Interviewer: Which surface of the target is the binder meant to cover?

Designer: The target is a GreA/GreB family elongation factor from Pseudomonas typographi. The site runs from a helical face, where charged and hydrophobic side chains mix, to a neighbouring patch of strands and loops.

Interviewer: The target sequence is MNKPLLIAQIIATLEQDHQVALRSVQTAREAATHEQSKAENKYDTRGLEASYLAHGQARRLEEISQALARYRTWTPAEHDPALGIRVGDLLRLAGPGGQPQWLFLGLDAAGLTLVAEFGPCTVITTQSPLGQALRGQGEGDNVSLALAGGVRAYSILEVY

The starting minibinder, 67 residues long, is MSIFERKIEALKKVADMQATADGKPMRALAQRALAIARRLIAGEDIEETLRRIEKVIKDYEERKKQQ

A model of the two together, with the target as the first chain:
């Protein structure tokens, strides 16, 4: 399994997201400064309102930067069946509909779709119920999630 | 709640959505909410714009509970 190519795709997508977020932060800060300079009196709150959005965009940019830093310095260990599923493992799961899907248990960037020779692969993390339930499991195991819509059962077909 | 209070609450929620959105569908909702929030600050059709942003926020919060 070519995990370095999966990680390279994650990094490339995050680099694109970073550029978009950087431009958004710049735009938001310029808008906040413009509204503050236009303030007609102490009750004109448009500058404050714009600064809330600028802070939100800055938080987003920081999250992307941290994810990039983690992935750029990361060499995942090979899967160890004695330890079970860990961050860095590639999984093939069969869900409630029986359709197999590929998941990469990554450091960050959950929900990202990657393209591989075996087909599409979705990034998950241990911060989701599914990611939490998979930790320590192995090939042939079943996991069940109690979610708002009921119990969802998964079969672990392959781990790499 | 007053118009001002609704506006501030919405802006705080949109800012949090920007930082916490995880996955492409959630990021798309966060981006839509951001665009509406900019119009809200500009003062464009405040009541209608508030209704639109509150609807996007509600959709986001409901989807987040189902993850």

How should I read the comparisons?

Designer: Every structure and every change in binding is predicted, and none is measured. Each variant is compared with the parent sequence, meaning the best design so far. The starting binder has no reliable placement on the target.

Interviewer: What does A19N do in the binder's first helix?

Designer: It is inferior by the score. Asparagine adds a polar amide where there was a methyl group, but neither version docks convincingly, so there are no contacts to explain the drop.

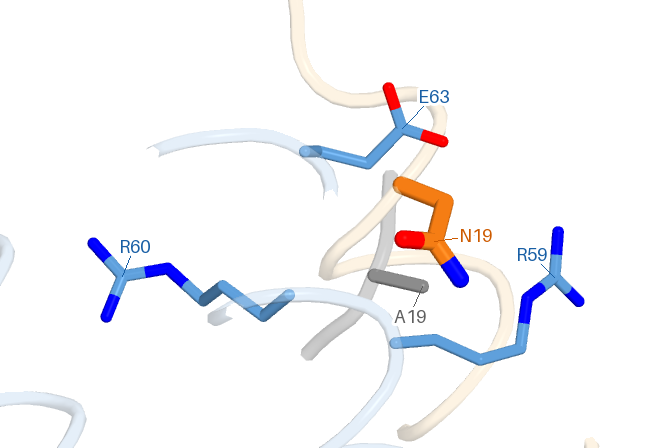
Binder mutation A19N near target R59, R60 and E63, with the old side chain gray, the new one orange and target residues blue. Here and below, any dashes link polar atoms that lie close in one sampled model; the description keeps to bonds found in a majority of the models.

Interviewer: And K7R, in the same helix?

Designer: The score puts it below the parent sequence. Arginine keeps the positive charge and spreads it over a broader group, and the binder still has no settled position.

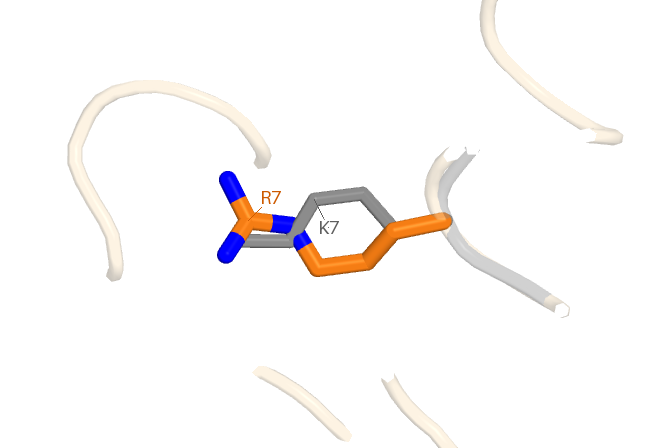
K7R, with the old binder laid onto the new pose and no target residue near enough to draw.

Interviewer: What about I41A in the second helix?

Designer: That variant is inferior. Alanine removes most of a branched hydrophobic side chain, though without a dependable complex I cannot tie the loss to any target residue.

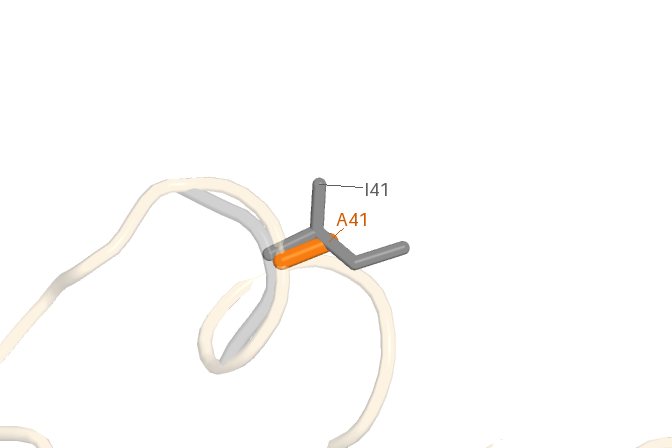
I41A, with the old binder superposed on the new pose and no target residue within drawing range.

Interviewer: How does R38K fare, also in the second helix?

Designer: It too is inferior by the score. Lysine preserves the charge with fewer hydrogen bond donors, and docking stays uncertain.

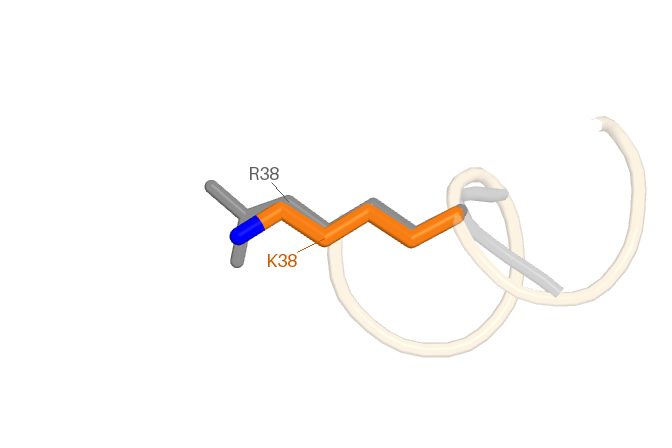
R38K, with the old binder overlaid on the new pose and no target residue close enough to show.

Interviewer: And D59A, in the binder's third helix?

Designer: The parent sequence is superior. Alanine removes a negative charge and generally suits helices, but no trustworthy interface emerges.

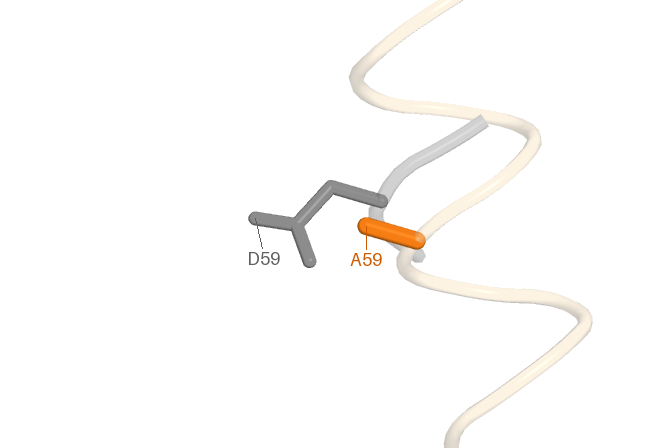
D59A, with no target residue near enough to draw.

Interviewer: What happens with I41M?

Designer: It scores as inferior. Methionine stays hydrophobic while being longer and more flexible than isoleucine. Both placements are too doubtful to say why that matters.

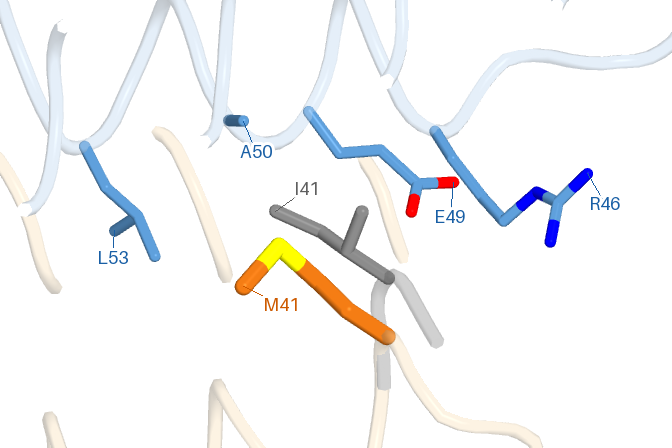
I41M, with target R46, E49, A50 and L53.

Interviewer: What about A19Q?

Designer: By the score, it is inferior. Glutamine carries its amide one carbon farther out than asparagine, and it likewise leaves the binding mode unresolved.

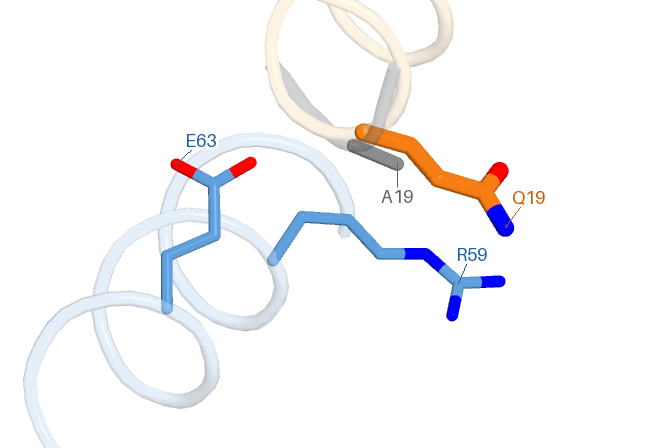
A19Q near target R59 and E63, with the old binder laid onto the new pose.

Interviewer: How does A37Y do in the second helix?

Designer: It falls below the parent sequence. A large aromatic ring replaces a methyl group, with no credible contacts before or after to account for the result.

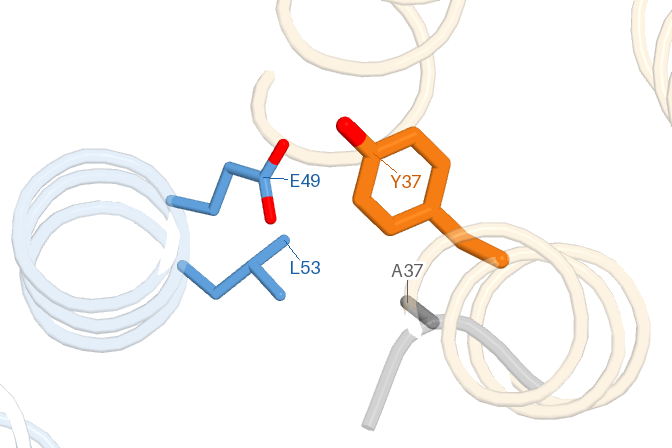
A37Y, with target E49 and L53.

Interviewer: And K12F, in the first helix?

Designer: The score marks it inferior. Trading a positive charge for a hydrophobic ring here does not give the binder a definite place to sit.

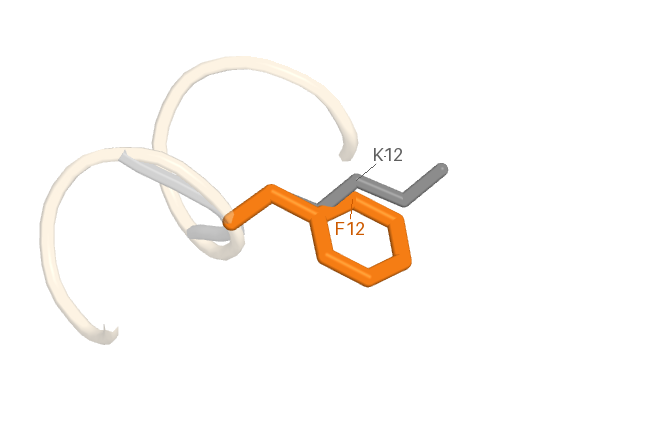
K12F, with the old binder superposed on the new pose and no target residue in range.

Interviewer: What does A37L do?

Designer: This variant is inferior as well, and its placement remains unclear. Both tyrosine and leucine enlarge position 37, so it may prefer a small residue, but that is only an inference.

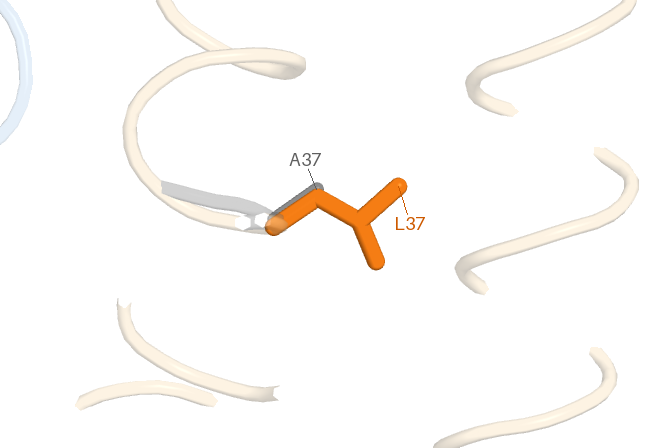
A37L, with the old binder overlaid on the new pose and no target residue near enough to show.

Interviewer: And I41L?

Designer: Isoleucine is superior by the score. Leucine has the same size with different branching, and docking is still unreliable. Since alanine and methionine also lose, isoleucine's particular shape may matter.

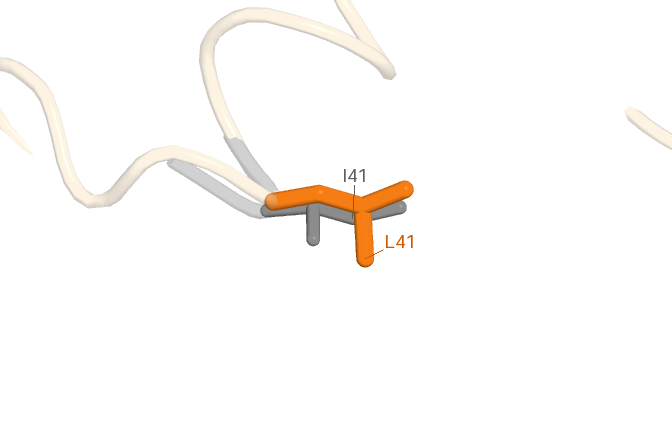
I41L, with the old binder laid onto the new pose and no target residue close enough to draw.

Interviewer: What about A19G?

Designer: It comes out inferior, again without a believable complex. Glycine tends to loosen helices, while the two amides added bulk, so alanine may be a useful compromise.

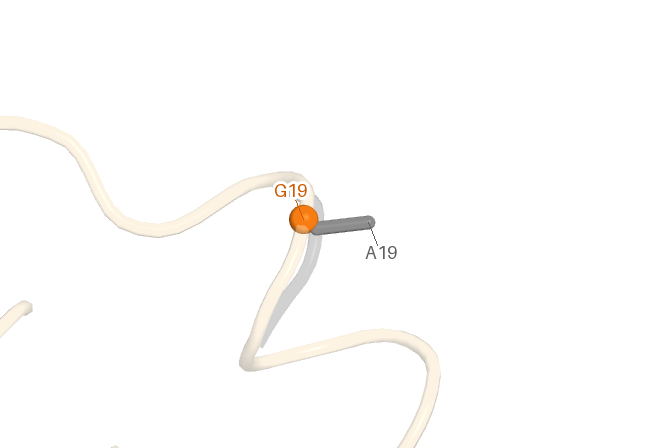
A19G, with the old binder superposed on the new pose and no target residue within drawing range.

Interviewer: How does K7N compare?

Designer: It is inferior by the score. Asparagine shortens the side chain and removes its charge, but no firm contacts explain the difference. The starting design remains the parent sequence.

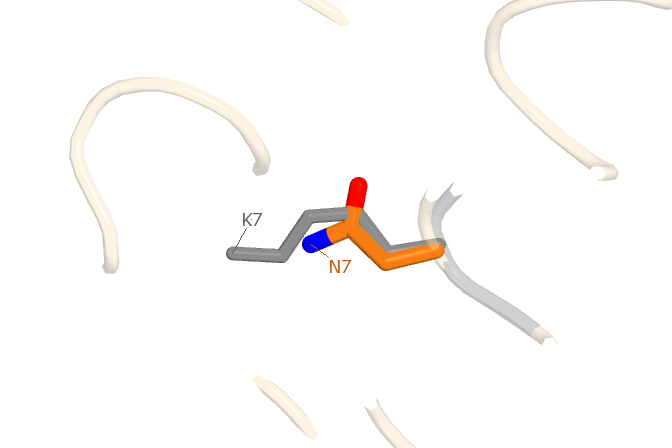
K7N, with the old binder overlaid on the new pose and no target residue in range.

Interviewer: What does Q66F do, at the end of the third helix?

Designer: It is far superior by the score. With glutamine the binder had no dependable placement, and now it has one, with F66 resting against target L147 and R152. An aromatic ring suits both leucine's hydrophobic surface and arginine's long, flat-ended side chain, so it plausibly anchors this end of the binder. Q66F is carried forward into the parent sequence.

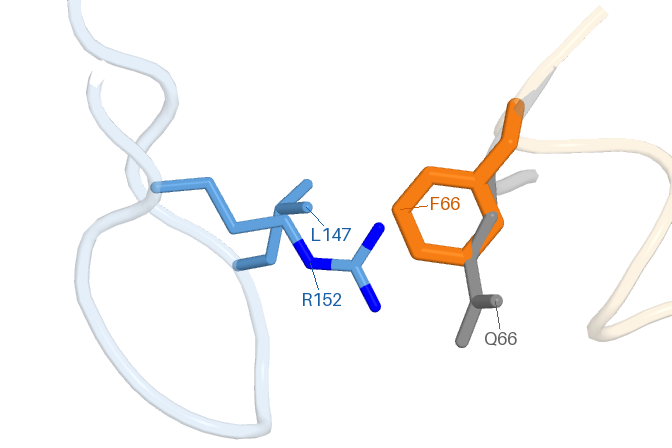
Q66F beside target L147 and R152, with the old binder laid onto the new pose.

Interviewer: On that background, what about A15E in the first helix?

Designer: The variant is far inferior. Binder A15 just grazes target Y52, L53 and G56, and with glutamate the model loses its reliable docking. A small residue probably lets the two helices lie close, leaving little room for a longer, charged one.

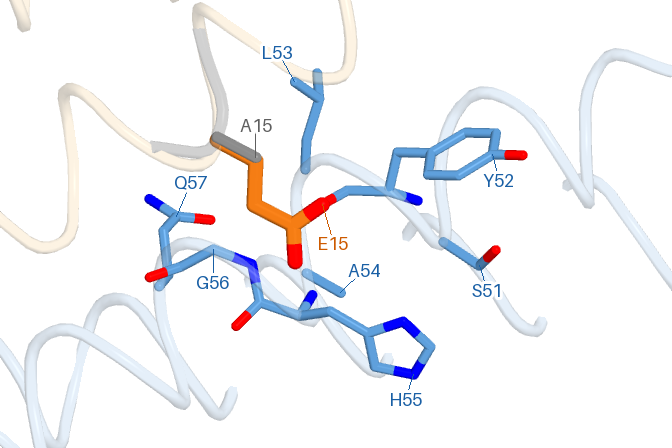
A15E, with the variant laid onto the earlier pose beside the target stretch from S51 to Q57.

Interviewer: And Q67N, at the binder's tail?

Designer: By the score, it is inferior by a wide margin. Q67 lies against target A110 and makes a backbone hydrogen bond to S128, whereas N67 only brushes S128 and P129. Elsewhere, binder D22 loses its salt bridge with target R60, and F66 loses contact with R152. The side chain is just one carbon shorter, but that seems enough to unseat the tail and shift the wider interface.

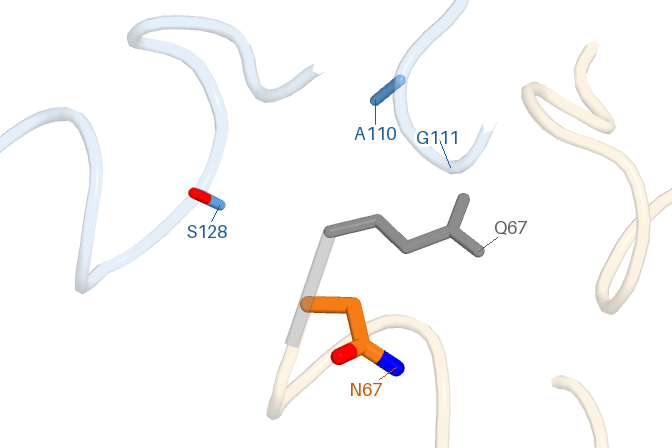
Q67N, with target A110, G111 and S128.

Interviewer: What happens with K7Y?

Designer: The parent sequence is far superior. Binder K7 lies along target E49 and forms a salt bridge with it, while the tyrosine variant has no convincing placement. Losing that charge pair is a likely contributor.

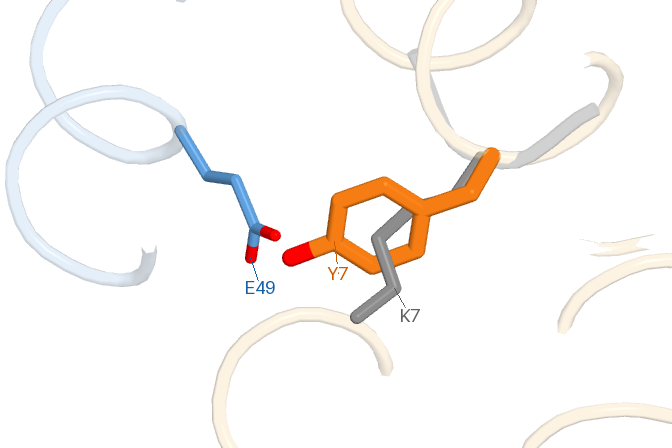
K7Y near target E49, with the variant laid onto the earlier pose.

Interviewer: What about K65M, in the third helix?

Designer: It is superior by the score, and by a large margin. Lysine only skims target S128 and P129. Methionine nestles against P129 and L147, and its backbone hydrogen bonds to the backbone of L130. An uncharged, flexible side chain probably suits this hydrophobic patch better.

Other contacts move too. Binder F66 now reaches target L145, and binder Q18 hydrogen bonds to Q57. Binder D22 settles against L112 and escapes the nearby negative charge of target D108. Q67 gives up its backbone hydrogen bond to S128, but K65M joins Q66F in the parent sequence.

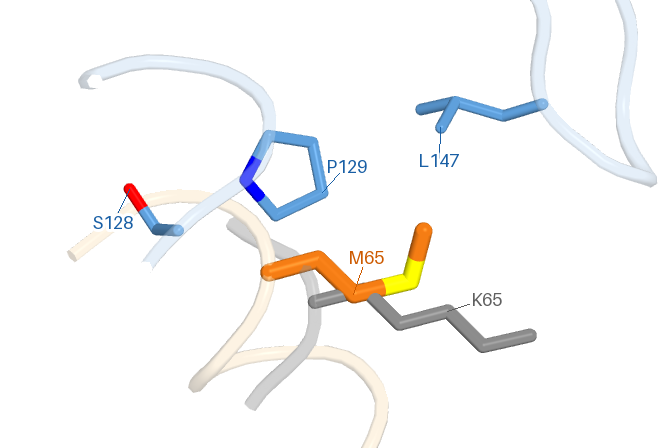
K65M, with target S128, P129 and L147.

Interviewer: And K7Y on this new parent sequence?

Designer: It is far inferior by the score. This time the binder stays docked, and Y7 both touches target E49 and hydrogen bonds to it, but the salt bridge is gone. Binder I8 also loses its packing with target Y52, A37 with L53, and I41 with A50. I infer that the neutral ring replaces lysine poorly and disturbs how both helices sit. Charge may not be everything, since K7R lost too, although that was before any reliable docking.

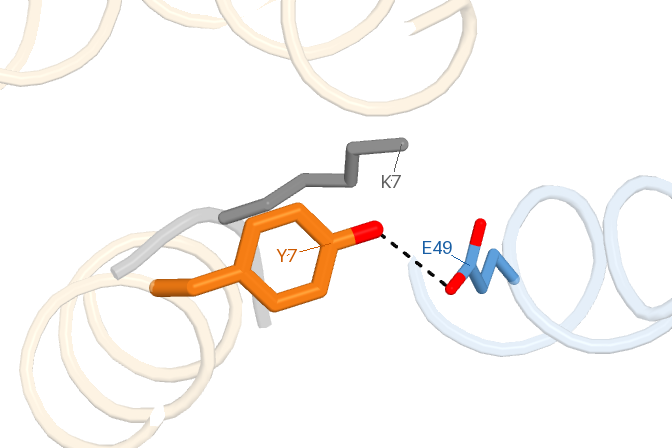
K7Y, with target E49.

Interviewer: Which design is best overall?

Designer: The one with K65M+Q66F, which is far superior to the start by the score and has a confidently predicted interface. Its sequence is MSIFERKIEALKKVADMQATADGKPMRALAQRALAIARRLIAGEDIEETLRRIEKVIKDYEERKMFQ

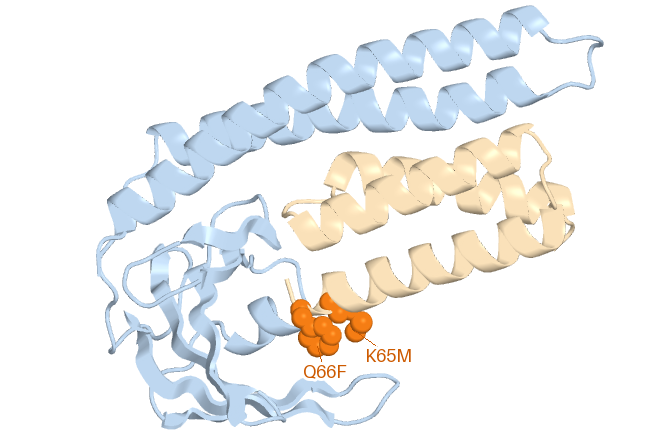
The whole final complex, with the target pale blue, the binder pale orange and the side chains that differ from the start as orange spheres.

Interviewer: So what does this target want from a binder?

Designer: The predictions favor hydrophobic side chains at the end of the third helix: methionine at 65 against target P129 and L147, and phenylalanine at 66 against L145, L147 and R152. Beside them, binder Q67 covers target A110 and G111 and pairs its backbone with T125.

On the helical face, they favor lysine at 7 opposite target E49. Binder I8 and K12 cover Y52, and V14, L34 and A37 gather around L53. Binder L11 meets E49, and I41 meets R46, E49 and A50. Binder D16 and D22 form salt bridges with target R59 and R60, and Q18 hydrogen bonds to Q57. Many of these positions are never varied, so their individual importance is uncertain. Like charges also remain close, binder D22 to target D17 and binder R27 to target R60.

The predictions argue most strongly against glutamate at the closely fitted position 15, tyrosine at 7 and shortening Q67 to asparagine. More tentatively, because those comparisons lack reliable docking, they favor keeping the small A19 and A37 and the branched I41.